Designing a nanobody against a TNase-like domain-containing protein from Microbacteriaceae

Target sequence: MVAVVDGDTIDVATDDGTARVRLIGIDTPEIGRGGEASECYADEARAFLDELLYGQEVELAGDPSQADVDKYGRLLRYVYIDGQSAAELAITAGAGYEYTFDVGYIHRESHQAAERDAIESAVGLWGACG

Starting nanobody, numbered sequentially rather than by an antibody scheme: QVQLVESGGGLVQAGDSLRLSCAASGRLFSFYVLGWFRQAPGKERERVASITGLEDITDYADSVKGRFTISRDNAKRTLYLQMNTLKPEDTAVYYCAAGLNGYYTYWGQGTQVTVSS

In silico complex, binder last:
């Protein structure tokens, strides 16, 4: 059972309760809070992930090169649905950026390639945001 | 998985109009880049028109610009091609296609459009 928080963060129901997951290797535009406007394509990035994952069963995978939990207490995981990486799909569609925190992660090259293809095609945020 | 089914093809006279439809199934329809392609006998498949996902940015081949209009209805998961002022050189099998970016992954079976002089 998945609930989407924003374009790169989900809540997952587990046997131990709800876990908040930050997707490895993606950054999405920020949703506006407290009267601030959302960044361009932020609502759309959240909608992408929501349409992909809401209510679905997903597989979480860690990355030994990354911390298990970030400083905010979120699990750092890849999220898979039907064998497809949610972060990579989002980047492919222009619903997020490739993101490297500090050191490279296992799927960095595939995320970077997906980002280059999205830019070349001017899809998603690459077409909508100037 | 996305499945695409075209309809609306047929035989018309030069100068006539025709509207093609493409029904889609699957998740994420509103995010797909959608396109219409055509292939005449003995020729390579060519892009006719494309429309991006939520941005609704359209692009047209020079040969159809001003005569053809691509549109999408995300609620009905349907892509359209309005073809006006048809010419015999528009005769072809027309295909709809979809992908998360400009590298179209999913294709329909095609619908024949024949324009007689």
């Amino acid at each position: 059972m998945v609930a989407v928080v924003d374009g790169d963060t989900i809540d997952v129901a587990t046997d131990d309760g709800t876990a908040r997951v930050r997707l490895i290797g993606i950054d999405t535009p920020e949703i506006g809070r407290g009267g601030e406007a959302s960044e361009c394509y932020a609502d759309e990035a959240r909608a992408f992930l929501d349409e992909l994952l809401y209510g679905q069963e997903v597989e979480l995978a860690g990355d030994p090169s990354q911390a298990d939990v970030d400083k905010y207490g979120r699990l750092l995981r890849y999220v898979y649905i039907d064998g497809q990486s949610a972060a990579e799909l989002a980047i492919t569609a222009g619903a997020g950026y490739e993101y490297t925190f500090d050191v490279g992660y296992i799927h960095r090259e595939s995320h970077q390639a997906a980002e280059r293809d999205a830019i070349e095609s001017a899809v998603g945020l690459w077409g909508a945001c100037g | 998985q996305v499945q695409l089914v075209e309809s609306g093809g047929g035989l018309v006279q030069a100068g006539d109009s025709l509207r093609l439809s493409c029904a889609a199934s699957g998740r994420l329809f509103s995010f797909y880049v959608l396109g219409w392609f055509r292939q005449a006998p003995g020729k390579e498949r060519e892009r006719v028109a494309s429309i991006t996902g939520l941005e609704d940015i359209t692009d047209y081949a020079d040969s159809v610009k001003g005569r053809f209009t691509i549109s999408r209805d995300n609620a009905k998961r349907t892509l359209y091609l309005q073809m006006n002022t048809l010419k015999p050189e528009d005769t072809a099998v027309y295909y709809c296609a979809a992908g998360l970016n400009g590298y179209y992954t999913y294709w329909g079976q095609g619908t024949q459009v024949t324009v007689s002089s």

All structures and effects described here are predictions from a structural model, and none has been verified by experiment.

1. The starting design is the first running best. Its E55, in CDR2, hydrogen-bonds to the backbone of target G124 and rests against G124 and A128. What follows from E to L at position 55? The substitution is expected to reduce affinity sharply. No reliable binding pose emerges, perhaps because leucine's side chain cannot hydrogen-bond to this target loop.

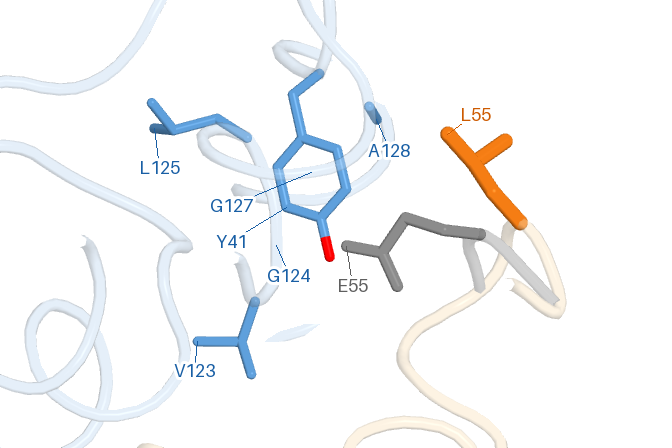
E to L at position 55, overlaid on the earlier pose near target G124 and A128, with the old side chain gray, the new one orange and target residues blue. Dashes in these pictures mark polar contacts in a single prediction; the text follows the consensus of the predictions, so the two can differ.

2. What about E to Y at position 55, replacing the same contacts with G124 and A128? This is computed to be unfavorable, and E55 stays. The model again cannot place the binder with confidence. Tyrosine can hydrogen-bond, but its rigid ring may suit this site poorly.

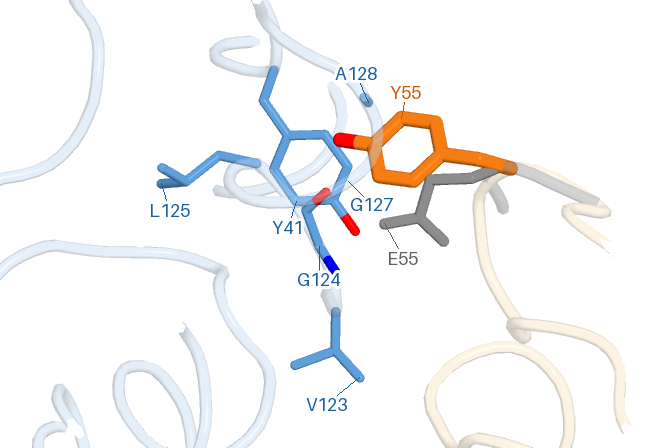
E to Y at position 55, overlaid on the earlier pose near target G124 and A128.

3. In CDR3, binder Y103 lies against target D117. How does Y to N at position 103 fare? It is expected to enhance affinity and becomes the running best. N103 only grazes D117, while binder F31 gains contact with target E51 and binder L28 loses its backbone hydrogen bond to E51. These contacts do not readily explain the gain.

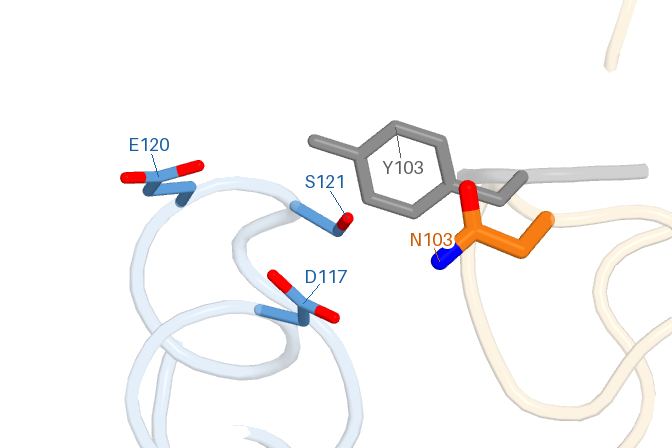
Y to N at position 103, beside target D117, E120 and S121.

4. Binder R27, in CDR1, touches target L52, hydrogen-bonds to its backbone and forms a salt bridge with target D82. What does R to Y at position 27 do? The computed effect is unfavorable, so arginine stays. Y27 keeps only the packing on L52, suggesting that arginine's charge and hydrogen bonding matter on this acidic surface.

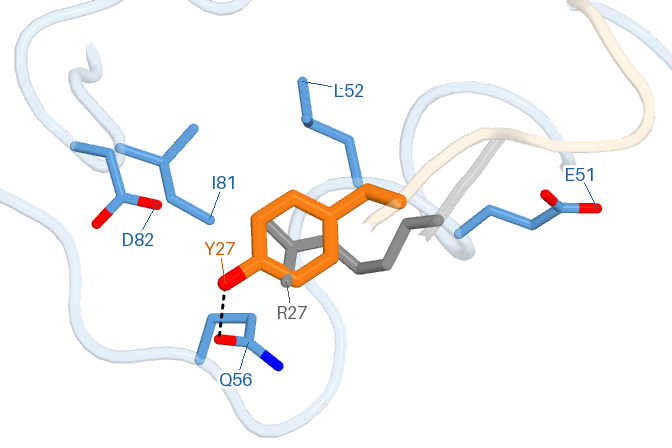
R to Y at position 27, near target L52 and D82.

5. Binder N101, in CDR3, sits against target T92 and V123. What comes of N to S at position 101? The substitution is computed to be favorable and is carried forward. S101 merely brushes target T92, D117, S121 and V123, but binder N103 now hydrogen-bonds to D117. The smaller side chain may let the loop settle closer.

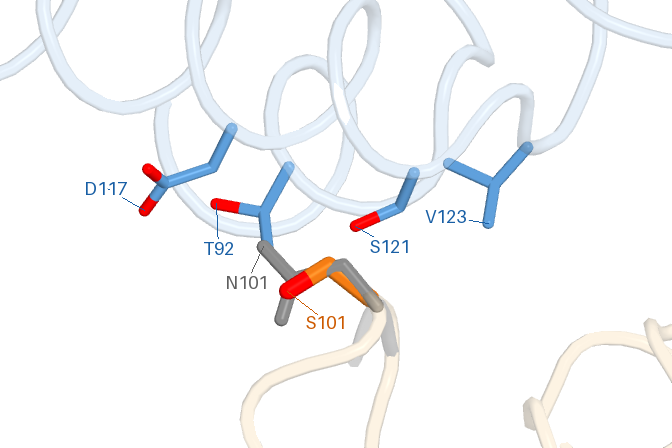
N to S at position 101, among target T92, D117, S121 and V123.

6. Binder E55 still contacts target G124 and A128. How does E to Q at position 55 compare? Predicted affinity is essentially unchanged, and the running best keeps E55. Q55 touches A128 but loses G124, while binder R27 shifts its hydrogen bond from the backbone of target L52 to that of E51. Apparently neither the charge nor the G124 bond is essential if the side chain remains polar and similarly shaped.

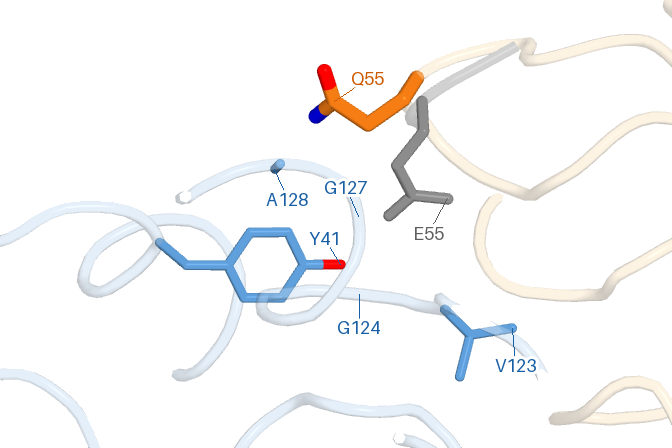
E to Q at position 55, near target G124 and A128.

7. This step combines L to M at position 34, E to G at 55, S to N at 101 and G to R at 102. Binder L34 has no stable target contact, E55 holds G124 and A128, S101 makes its light contacts, and G102 hydrogen-bonds through its backbone to target S121. What is the joint effect? The set is expected to reduce affinity greatly and is dropped. M34 and G55 make no lasting contact, N101 touches T92, and R102 adds packing and hydrogen bonding at S121. Binder R27 loses its bond to target L52, and binder L54 leaves target E44. Weaker CDR2 contact may contribute, but no single substitution can be blamed.

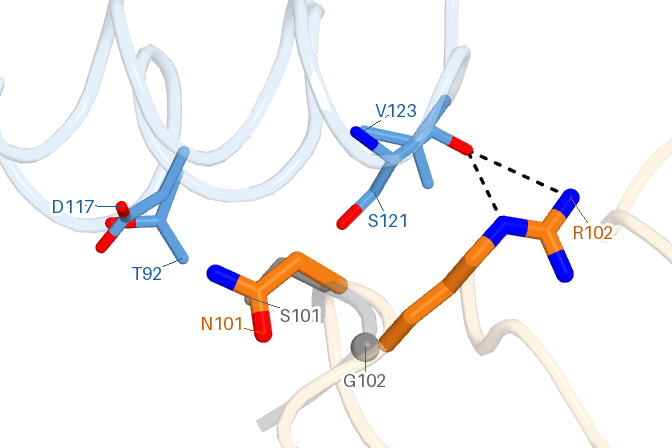
S to N at position 101 and G to R at 102, near target T92, S121 and V123.

8. Binder F31, in CDR1, lies on a target helix at A47, F48 and E51. What happens with F to Y at position 31? It is computed to be strongly unfavorable, so F31 stays. No dependable pose is found. The added hydroxyl may be hard to accommodate in this version of the binder.

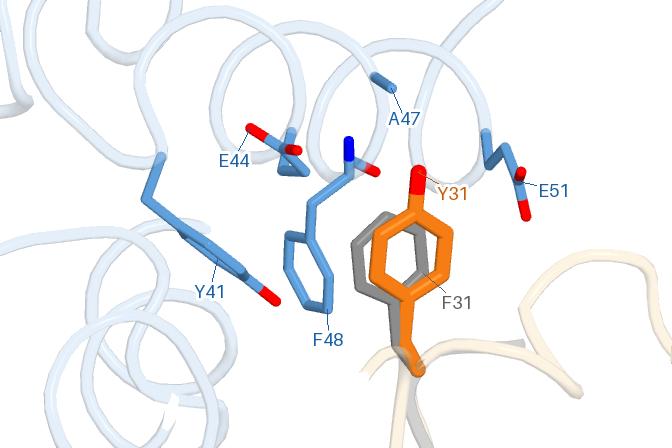
F to Y at position 31, overlaid on the earlier pose near target A47, F48 and E51.

9. And F to L at position 31, against the same three helix residues? A large reduction in affinity is expected, and the running best stands. L31 touches target F48, E51 and L52, while binder L28 stops packing on F48 and E51 and binder E55 loses its G124 bond. Binder S30, L54 and E55 gain contacts with target E51, F48 and Y41, respectively. Without the ring, the binder seems to settle into a poorer arrangement.

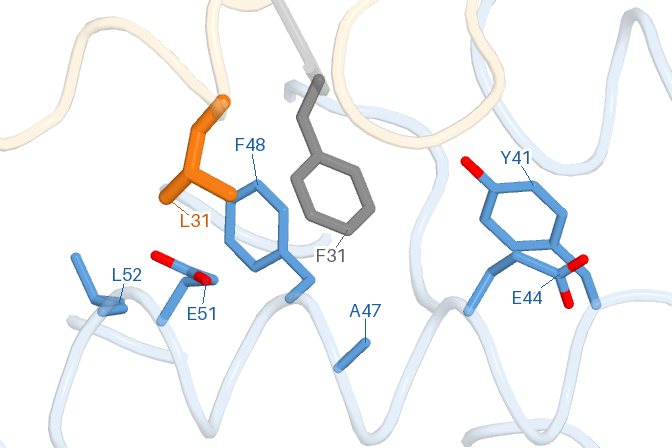
F to L at position 31, near target F48, E51 and L52.

10. Binder R27 now contacts target L52 and Q56, and L28 covers F48, E51 and L52. In CDR2, L54 meets target Y41 and E44, and E55 holds G124 and A128. What results from R to L at position 27, L to R at 28, L to Y at 54 and E to W at 55? Together they are computed to be highly unfavorable, and none is kept. The pose becomes uncertain. Stripping polar groups from 27 and 55 while putting a charge against a hydrophobic patch could explain this, though the effects cannot be separated.

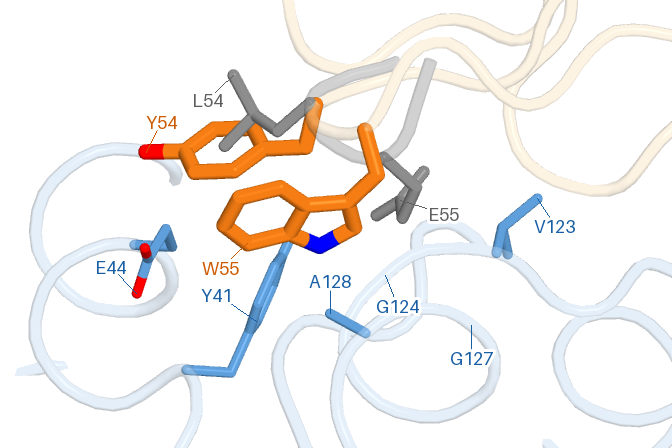
E to W at position 55 and L to Y at 54, overlaid on the earlier pose near target Y41, E44, G124 and A128.

11. Binder G102 reaches target S121 through a backbone hydrogen bond. What does G to R at position 102 do alone? It is expected to enhance affinity and joins the running best. R102 keeps that bond, packs against S121 and also hydrogen-bonds to its backbone, which probably accounts for the gain. Step 7 included this substitution, showing how a group can mask a useful change.

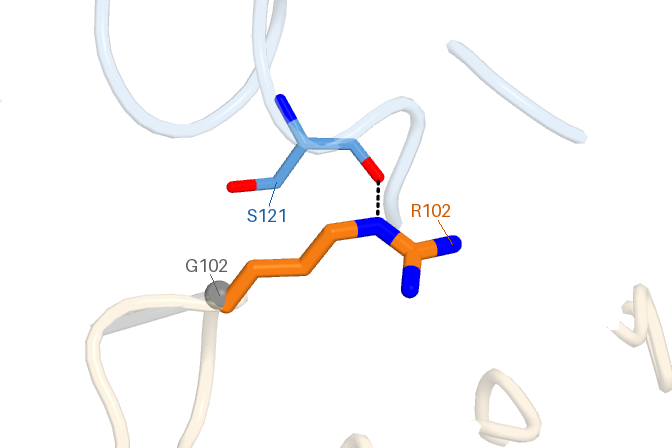
G to R at position 102, beside target S121.

12. How does F to M at position 31 fare, where the binder's ring covers target A47, F48 and E51? The computed result is strongly unfavorable, leaving F31 in place. M31 keeps F48 and E51, but binder L28 loses F48 and its backbone bond to E51. Binder E55 and N103 gain packing on target Y41 and D117, respectively. Like leucine, methionine may lack the flat shape that keeps CDR1 seated.

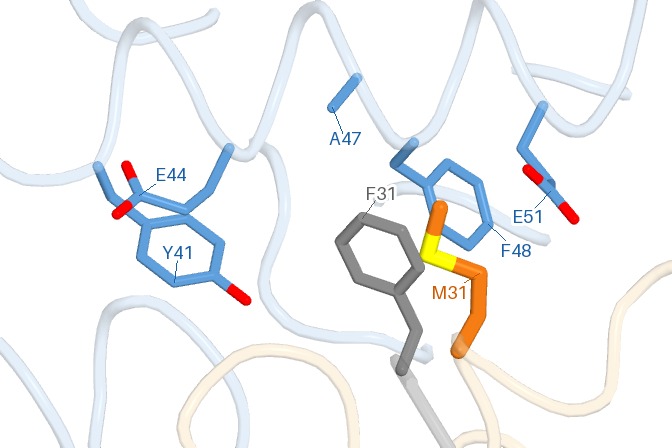
F to M at position 31, near target A47, F48 and E51.

13. Consider F to L at position 31, L to N at 54, E to M at 55 and L to V at 100. Binder F31 lies on its helix patch, L54 touches target E44, E55 contacts Y41, G124 and A128, and L100 in CDR3 packs against F48, L89 and A93. What do they do together? They are expected to reduce affinity severely and are discarded. No convincing pose remains. Leucine at 31 was already costly alone, so the other substitutions cannot be judged individually.

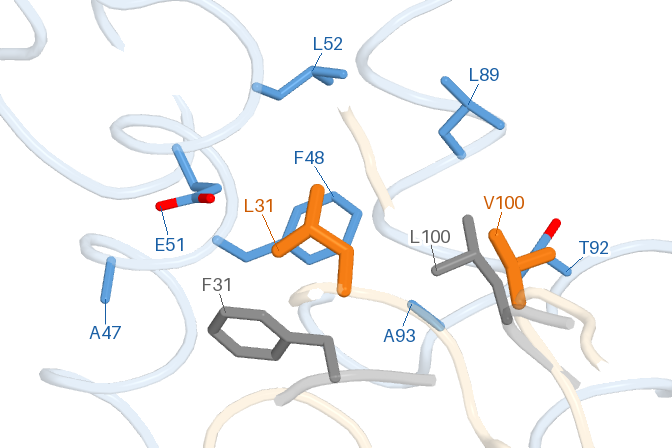
L to V at position 100 and F to L at 31, near target F48, E51, L89 and A93.

14. Binder L54 rests on target E44. What about L to I at position 54? Little change in affinity is expected, and leucine is retained. I54 makes the same contact, suggesting that either branched hydrophobic side chain serves.

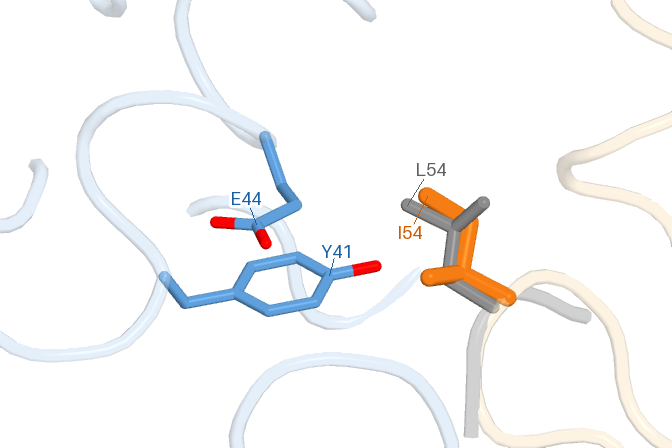
L to I at position 54, near target Y41 and E44.

15. Binder F31 covers target A47, F48 and E51, and E55 hydrogen-bonds to Y41 and G124 and touches A128. Nearby in CDR2, D56 has no stable contact and I57 skims target G127. What follows from F to Y at position 31, E to Q at 55, D to G at 56 and I to V at 57? The combination is computed to be favorable and becomes the running best. Y31 packs on F48 and hydrogen-bonds to the backbone of E44 and F48. Q55 touches A128, while G56 and V57 have no persistent contacts. Binder R27 gains packing on target E51, and binder V33 loses target V123. Tyrosine alone was costly in step 8, so the altered CDR2 or the intervening R102 may help it fit, but no one substitution earns the credit.

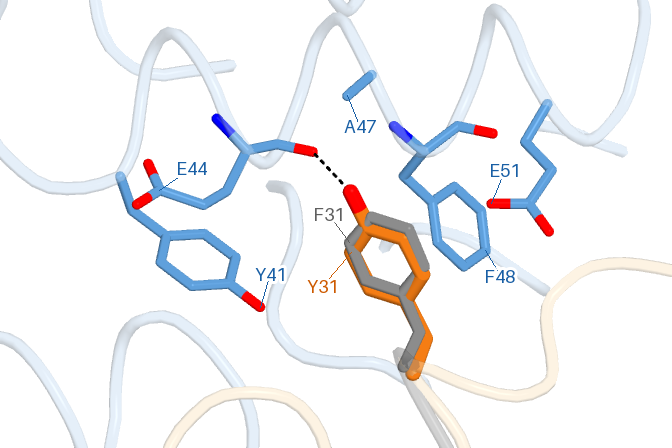
F to Y at position 31, near target E44 and F48.

The design from step 15 is the best overall, with a confidently modelled interface and a large expected enhancement in affinity over the start: QVQLVESGGGLVQAGDSLRLSCAASGRLFSYYVLGWFRQAPGKERERVASITGLQGVTDYADSVKGRFTISRDNAKRTLYLQMNTLKPEDTAVYYCAAGLSRNYTYWGQGTQVTVSS

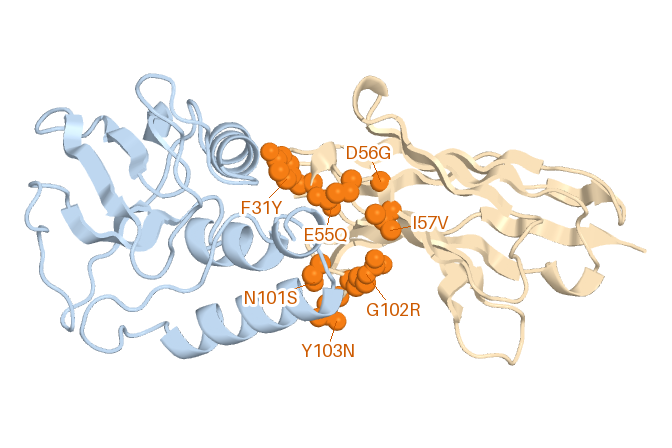
The final complex, with the target pale blue, the binder pale orange and side chains that differ from the start as orange spheres.

The predictions favor a binder that surrounds target F48 with L28, L100 and an aromatic residue at 31, although the two leucines were never varied alone. Phenylalanine serves at 31, and tyrosine does so only alongside other substitutions. Arginine is preferred to tyrosine at 27, near target E51 and L52. In CDR2, they favor leucine or isoleucine at 54 against target E44, and glutamate or glutamine at 55 beside A128. In CDR3, small polar S101 and N103 hydrogen-bond to target D117, while R102 grips S121. They argue against leucine or methionine at 31, and against leucine or tyrosine at 55.